# Varying a nanobody against a Plasmodiidae high mobility group protein

The target was a high mobility group protein from Plasmodiidae, possibly a single domain of it.

Target sequence: MYIYYILSSVLYMSSYIFYEFVSKQIDKMATKTQKKVIKKQNKKKKKDPLAPKRALSAYMFYVKDKRLEIIQERPELAKEVAQVGKLIGEAWGQLTPAQKAPYEKKAELDKVRYSKEIEEYRKTKE

Starting nanobody, numbered sequentially: QVQLQESGGGLVQAGGSLRLSCAASGSDYSIDDMGWYRQAPGKQREFVAISTDERTVYAGSVKGRFTISRDNAKNTVYLQMNSLEPEDTAVYYCNVLEDLKLYWGQGTQVTVSA

Computed backbone of the complex, before any changes:
Amino acid sequence: MYIYYILSSVLYMSSYIFYEFVSKQIDKMATKTQKKVIKKQNKKKKKDPLAPKRALSAYMFYVKDKRLEIIQERPELAKEVAQVGKLIGEAWGQLTPAQKAPYEKKAELDKVRYSKEIEEYRKTKE
Amino acid sequence: QVQLQESGGGLVQAGGSLRLSCAASGSDYSIDDMGWYRQAPGKQREFVAISTDERTVYAGSVKGRFTISRDNAKNTVYLQMNSLEPEDTAVYYCNVLEDLKLYWGQGTQVTVSA
């Protein structure tokens, strides 16, 4: 079984063990903050196939773009997600704000798409 | 938690054709890459074909004989295999990339007899 590293902004998902630990802490926090309100909602019930697909970050749009370039040259790397992701993450970290701007714009548009879709989805559940 | 369901493998004579399918379900994010790899007995798993949003890429040994396609509405990828040769005998695995995680199917056997 492969251990996959997810390249995302910041250090949120740097290793499999860390990812599992953080996921458990998030679940504990959600349960603990209940004394606030009944939060029903939640987050993790992703079994509804009608639920909108989540919004992508600027970094994830960059990863998609650069992965395409790498796989065009070296198709055998398509299965090396962690190795390719490390290279792309290093490249992302060196981009200037101007170079990041197109991806930030894509992410902003996708947030709008998701917000609209999630509002319509909630109407179907009311 | 993407789940993959492969089908379409089997036994065929050289020169024949088979079409493989792989359906993905359970994704939270849009699926990015969908592809096919194969592994013959005693060999390493090797790349066959991949479909991204805009392009397809083939291994040199199958170019012109195999065609990958996908139906994004069904999250399904297909591999049309024509002019099959005995050296195409292998377990064929589909894979998909979703949220930077790679998911593999369990594989379907393709056997090409002389």

All structures and binding changes described here were predicted by computer, and none was measured.

## The CDRs along the target helix

Predicted binding fell sharply with the first candidate, D33Y+E54T+L100F, and no reliable complex emerged. D33 in CDR1 had formed a salt bridge with target R67, E54 in CDR2 had grazed target L68, and L100 in CDR3 had rested on target V63. Tyrosine cannot supply that bridge, but no substitution could be blamed individually.

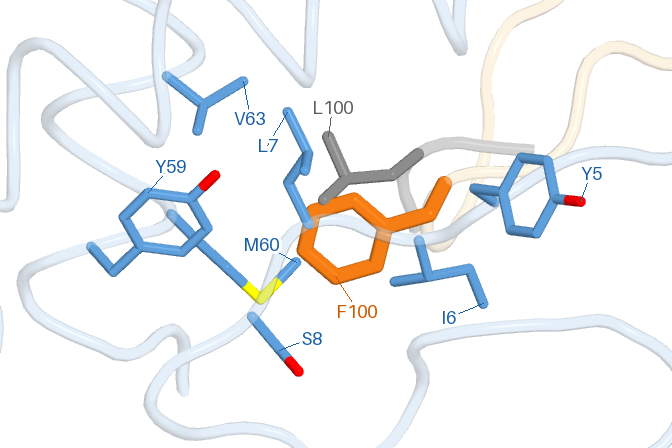
L100F overlaid on the earlier pose near target Y59, M60 and V63, with the old side chain gray, the new one orange and target residues blue. In every panel, a dashed line is a polar contact in that particular model; only those that persist from model to model count as bonds in the text.

With T52I in CDR2, the binder was predicted to bind more readily. Threonine had packed against target L68, while isoleucine also reached target K64. Its larger nonpolar surface probably suited the leucine and the hydrocarbon stem of the lysine. This candidate became the current lead.

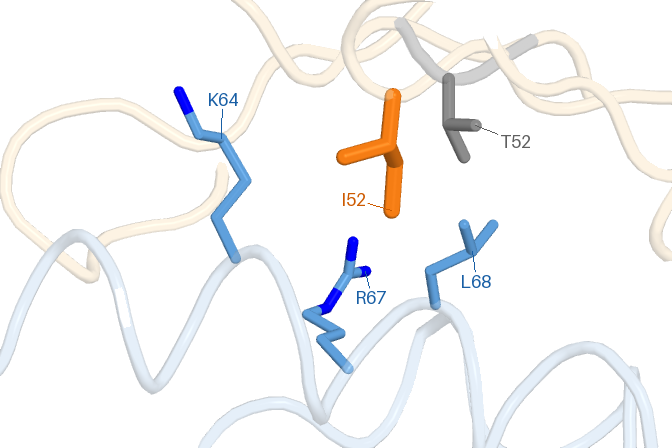
T52I beside target K64, R67 and L68.

## The CDR1 edge and the CDR2 rim

Y29H appeared strongly detrimental to predicted binding. The CDR1 tyrosine had hydrogen-bonded to target R54 and packed against R54, L56 and M60. The smaller histidine lost the hydrogen bond and the M60 contact, which may have mattered in this version of the loop.

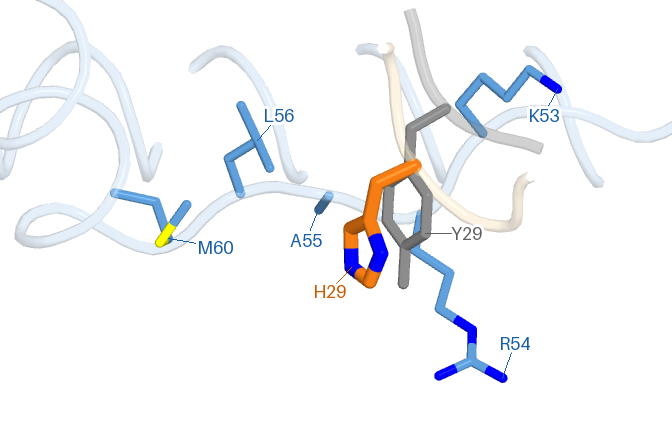
Y29H among target R54, L56 and M60.

With R55L in place, the modelled binder held the target about as well as before. Arginine and leucine both lay against target L68, suggesting that this CDR2 position needed some hydrocarbon surface but no charge. The current lead kept R55.

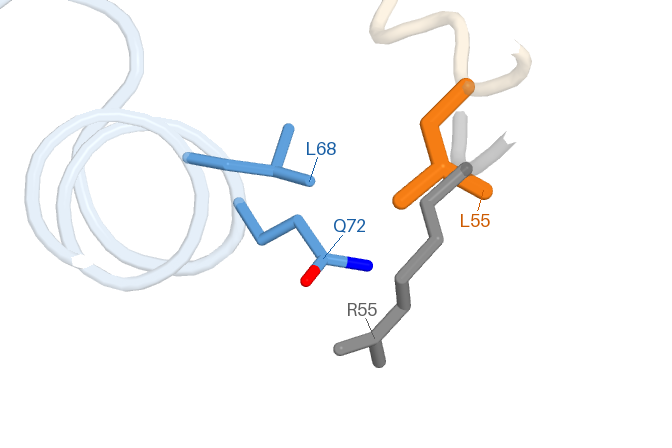
R55L beside target L68 and Q72.

## CDR1 and the target's basic residues

Under S27G+D33Y+D53F, predicted binding dropped steeply and the complex could not be placed with confidence. S27 had hydrogen-bonded to target K53, while D33 and CDR2's D53 had paired with target R67 and K64. Removing both acids from such a positive surface was a likely cause, though neither loss was isolated.

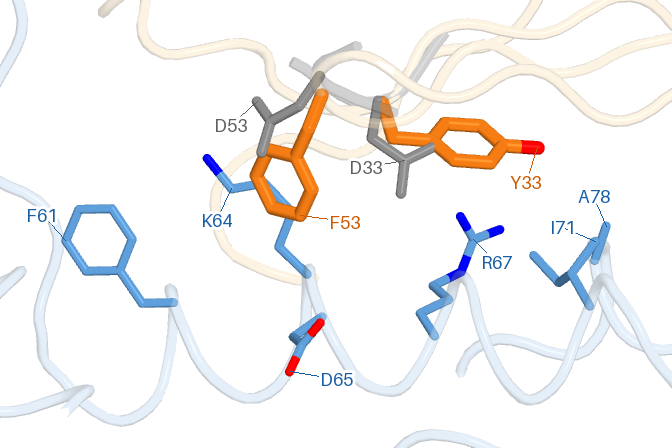
D53F and D33Y overlaid on the earlier pose near target K64 and R67.

Carrying S30D, the binder was expected to bind less readily. Serine had only brushed target K53, and aspartate packed against it without forming a salt bridge. Meanwhile, neighbouring Y29 lost its hydrogen bond to target R54 and its contact with M60, so the acid may have unsettled CDR1.

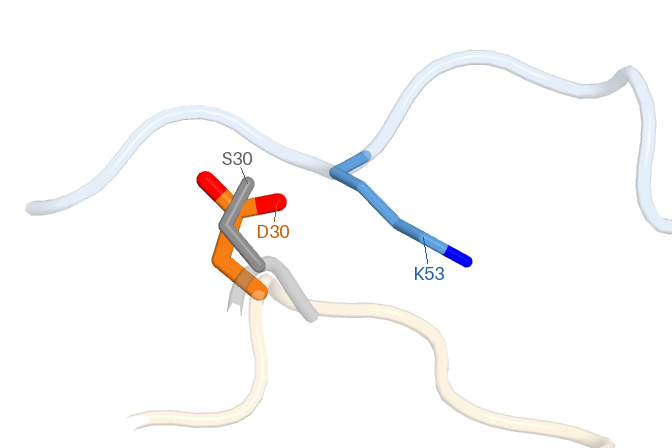
S30D beside target K53.

S27K+D32R+D33W appeared highly damaging to predicted binding, leaving no dependable pose. It replaced the serine bonded to target K53 and the aspartates paired with target K64 and R67. Added positive charge and bulk plausibly suited this basic surface poorly.

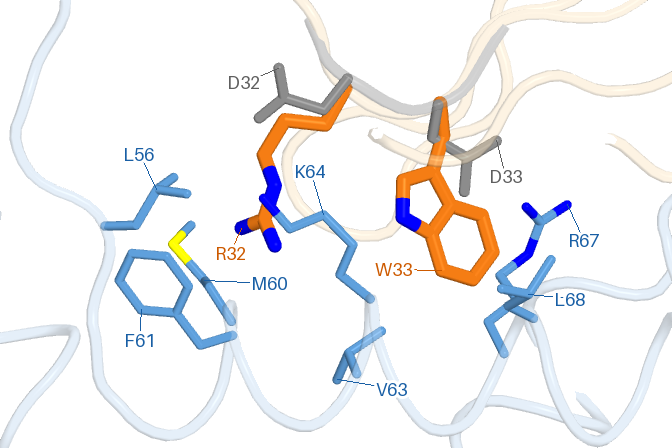
D33W and D32R overlaid on the earlier pose near target M60, K64 and R67.

## Around target M60 and K64

With D32Y+R55V+L100I in place, computed binding was about the same, and the current lead stood. Y32 traded a salt bridge for packing on target K64, and V55 kept target L68 while adding Q72. I100 left target Y59 and V63 and merely grazed V81. The D32 bridge thus seemed dispensable, although gains and losses may have cancelled.

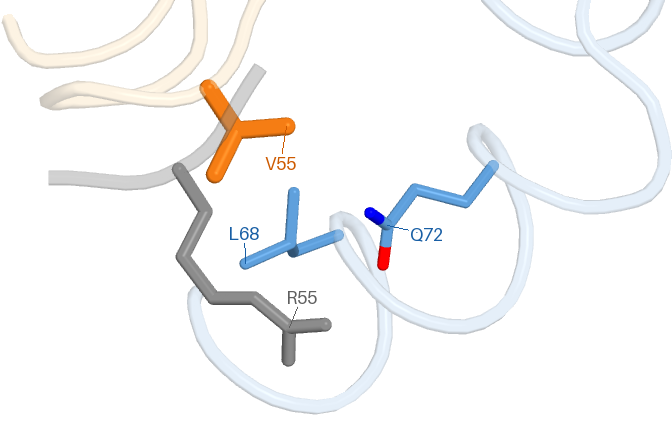
R55V beside target L68 and Q72.

Predicted binding went up with Y29Q+D32F+D33E. Q29 gave up tyrosine's hydrogen bond and packing, only skimming target K53 and R54. F32 exchanged the salt bridge for packing against target M60 and K64, while the longer E33 kept the bridge to target R67 and also packed along it. Phenylalanine may have taken over the cover that Y29 gave M60. All three substitutions entered the current lead, with the credit undivided.

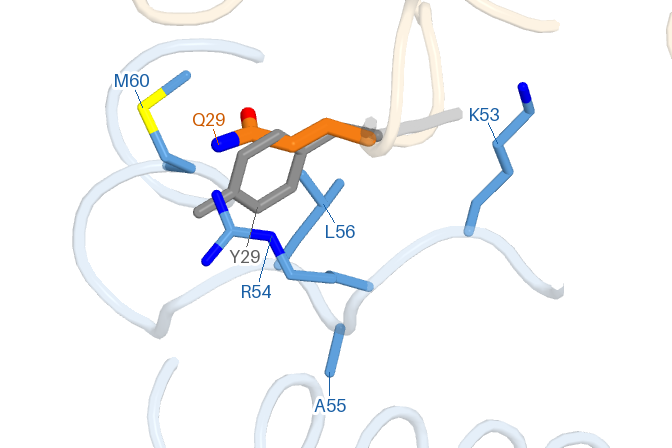
Y29Q near target K53, R54, L56 and M60.

## CDR3 between target R67 and V81

Given L97S, the binder was predicted to bind far less readily. Leucine had packed against target R67 and V81, whereas serine scarcely reached V81 and the pose shifted. The small polar side chain probably left this space underfilled.

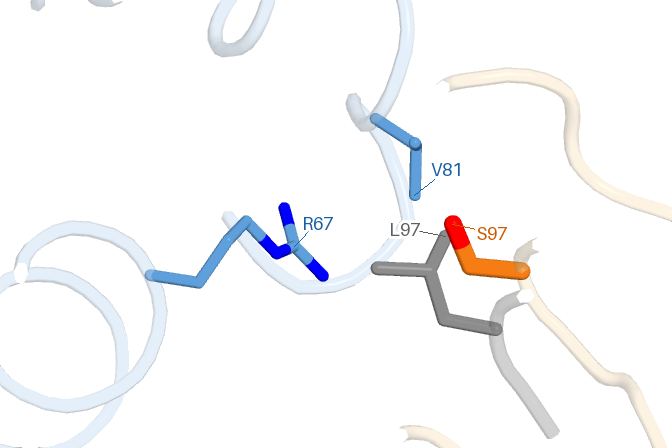
L97S between target R67 and V81.

L97K appeared severely detrimental to modelled binding. Lysine kept both of leucine's contacts but brought a positive charge close to target R67. The pose moved, and D28 lost its backbone hydrogen bond to target R54. Together with the serine result, this suggested that position 97 needed nonpolar bulk.

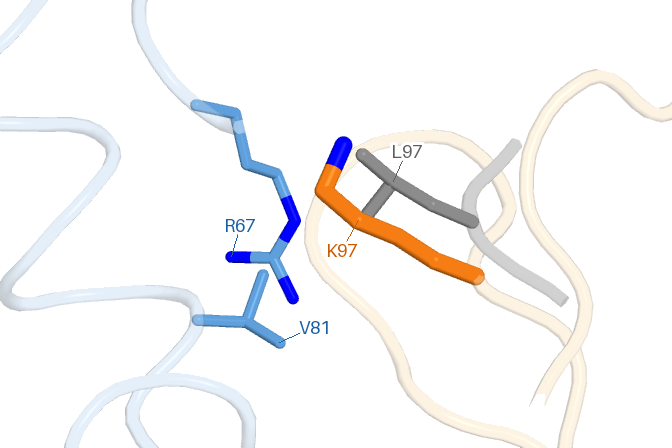
L97K between target R67 and V81.

## CDR1 from target K53 to K64

With S27I+Q29M+F32Y in place, the binder plausibly bound worse, according to the prediction. The pose shifted and none of the new residues held a stable contact. Gone were the backbone hydrogen bond from position 27 to target K53, Q29's light touch on K53 and R54, and F32's packing on target M60 and K64. Tyrosine at 32 had been tolerated in an earlier combination, so the cause remained unclear.

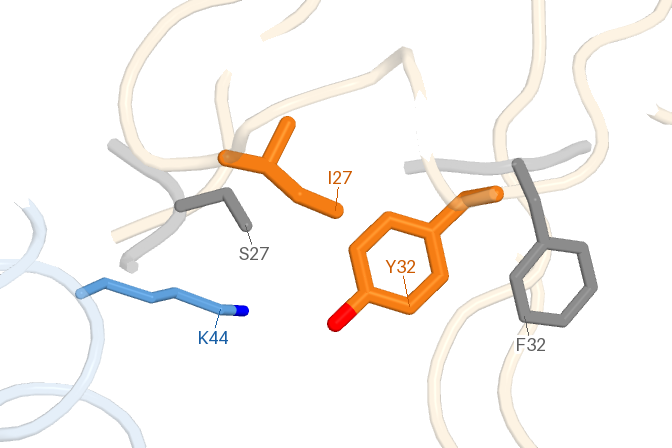
F32Y and S27I near target K44, with the old binder overlaid on the new pose.

Predicted binding stayed roughly level with F32W. Tryptophan kept phenylalanine's contacts with target M60 and K64 and extended to V63 and R67. The extra surface brought no evident benefit, and the current lead retained F32.

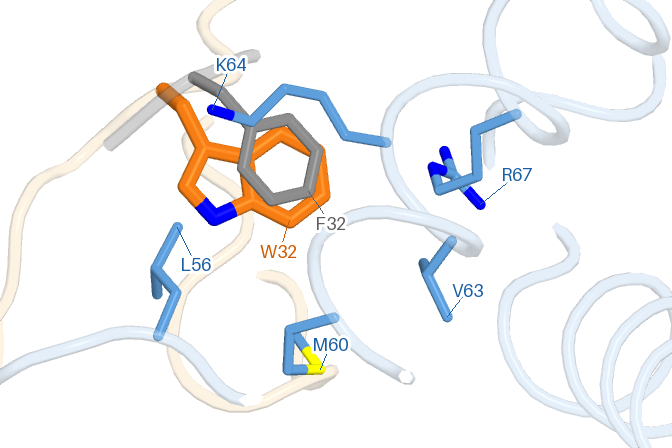
F32W against target M60, V63, K64 and R67.

With the reversion F32D, the binder was expected to bind less readily. Aspartate formed salt bridges with target K53 and K64 but abandoned M60. The pose shifted, breaking the backbone hydrogen bonds of S27 and D28 to target K53 and R54. Here an aromatic ring seemed more valuable than ion pairs, which gain little when exposed to water.

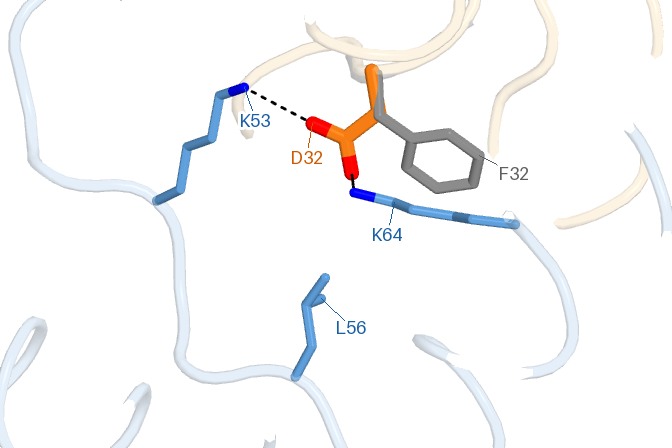
F32D near target K53, L56 and K64, with the old binder overlaid on the new pose.

S30Y appeared beneficial to predicted binding and joined the current lead. Serine had brushed target K53 and R54, and tyrosine touched K53 and L56 just as lightly. These contacts did not explain the gain.

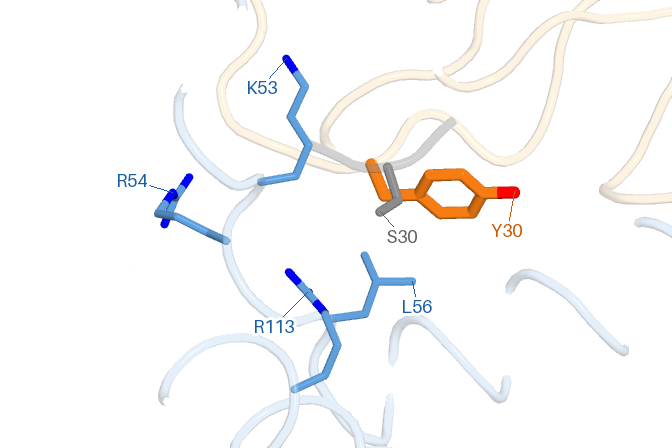
S30Y near target K53, R54 and L56.

## CDR2 against target K64 and L68

With D53Y in place, the modelled binder bound much worse. Tyrosine still packed against target K64, but a hydrogen bond replaced the salt bridge. F32 also lost target M60, and I52 lost K64. The acid probably helped hold that lysine where its neighbours could pack against it.

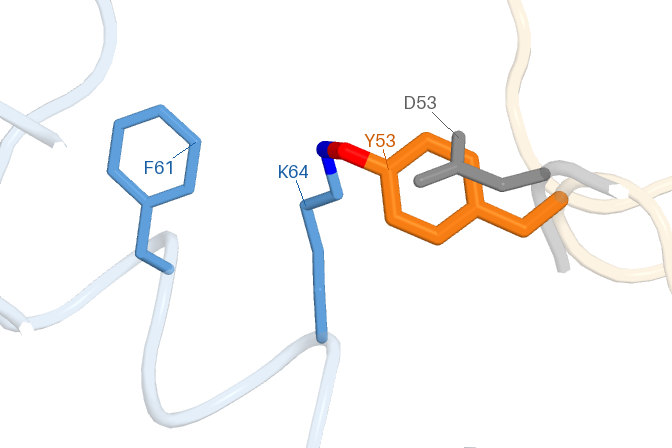
D53Y beside target F61 and K64.

Predicted binding went far down with the reversion I52T. Isoleucine had packed against target K64, R67 and L68, while threonine hardly reached L68. Despite new contacts from Y30, the result supported a need for nonpolar bulk at position 52.

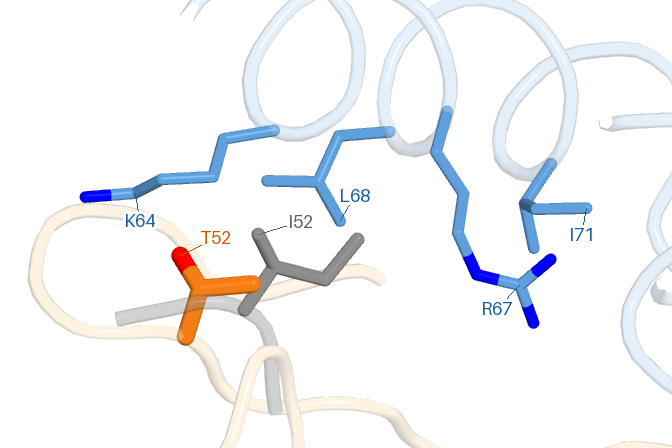
I52T near target K64, R67, L68 and I71.

## What the target wants from a binder

The best design carried Y29Q+S30Y+D32F+D33E+T52I. It had a confidently modelled interface and was predicted to bind far better than the starting nanobody.

Final sequence: QVQLQESGGGLVQAGGSLRLSCAASGSDQYIFEMGWYRQAPGKQREFVAISIDERTVYAGSVKGRFTISRDNAKNTVYLQMNSLEPEDTAVYYCNVLEDLKLYWGQGTQVTVSA

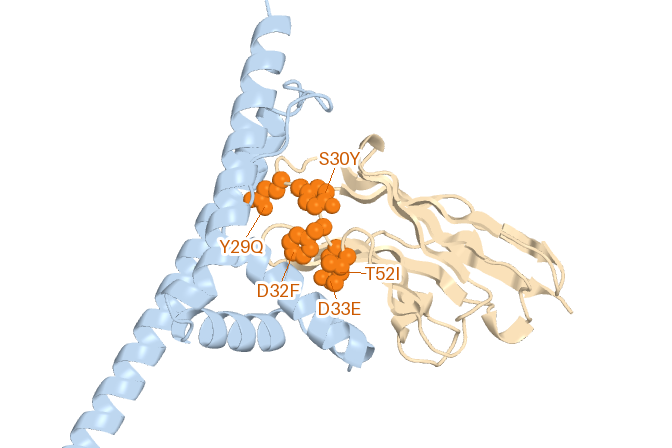
The final complex, with the target pale blue, the binder pale orange and side chains that differ from the start as orange spheres.

The predictions favored nonpolar packing flanked by acids. Binder I52 covered target K64, R67 and L68, and L97 lay between target R67 and V81. Position 32 did well with phenylalanine or tryptophan over target M60 and K64. Position 53 favored aspartate opposite target K64. An acid at 33 opposite target R67 also seemed important, since every candidate without one lacked a reliable pose, though each carried other substitutions.

Tyrosine was favored at 30 for unclear reasons, while 55 tolerated arginine or leucine. The final model also retained the backbone hydrogen bonds of S27 and D28 to target K53 and R54, L100 against target M60 and V63, and framework Y37 and F47 against target K79 and P75.

The predictions argued against small polar residues at 52 or 97, positive charge near target R67, aspartate at 30 or 32, and aromatic replacements for the acids at 33 and 53. Position 29 seemed to depend on its neighbours: histidine alone fared poorly, whereas glutamine was accepted alongside F32 and E33.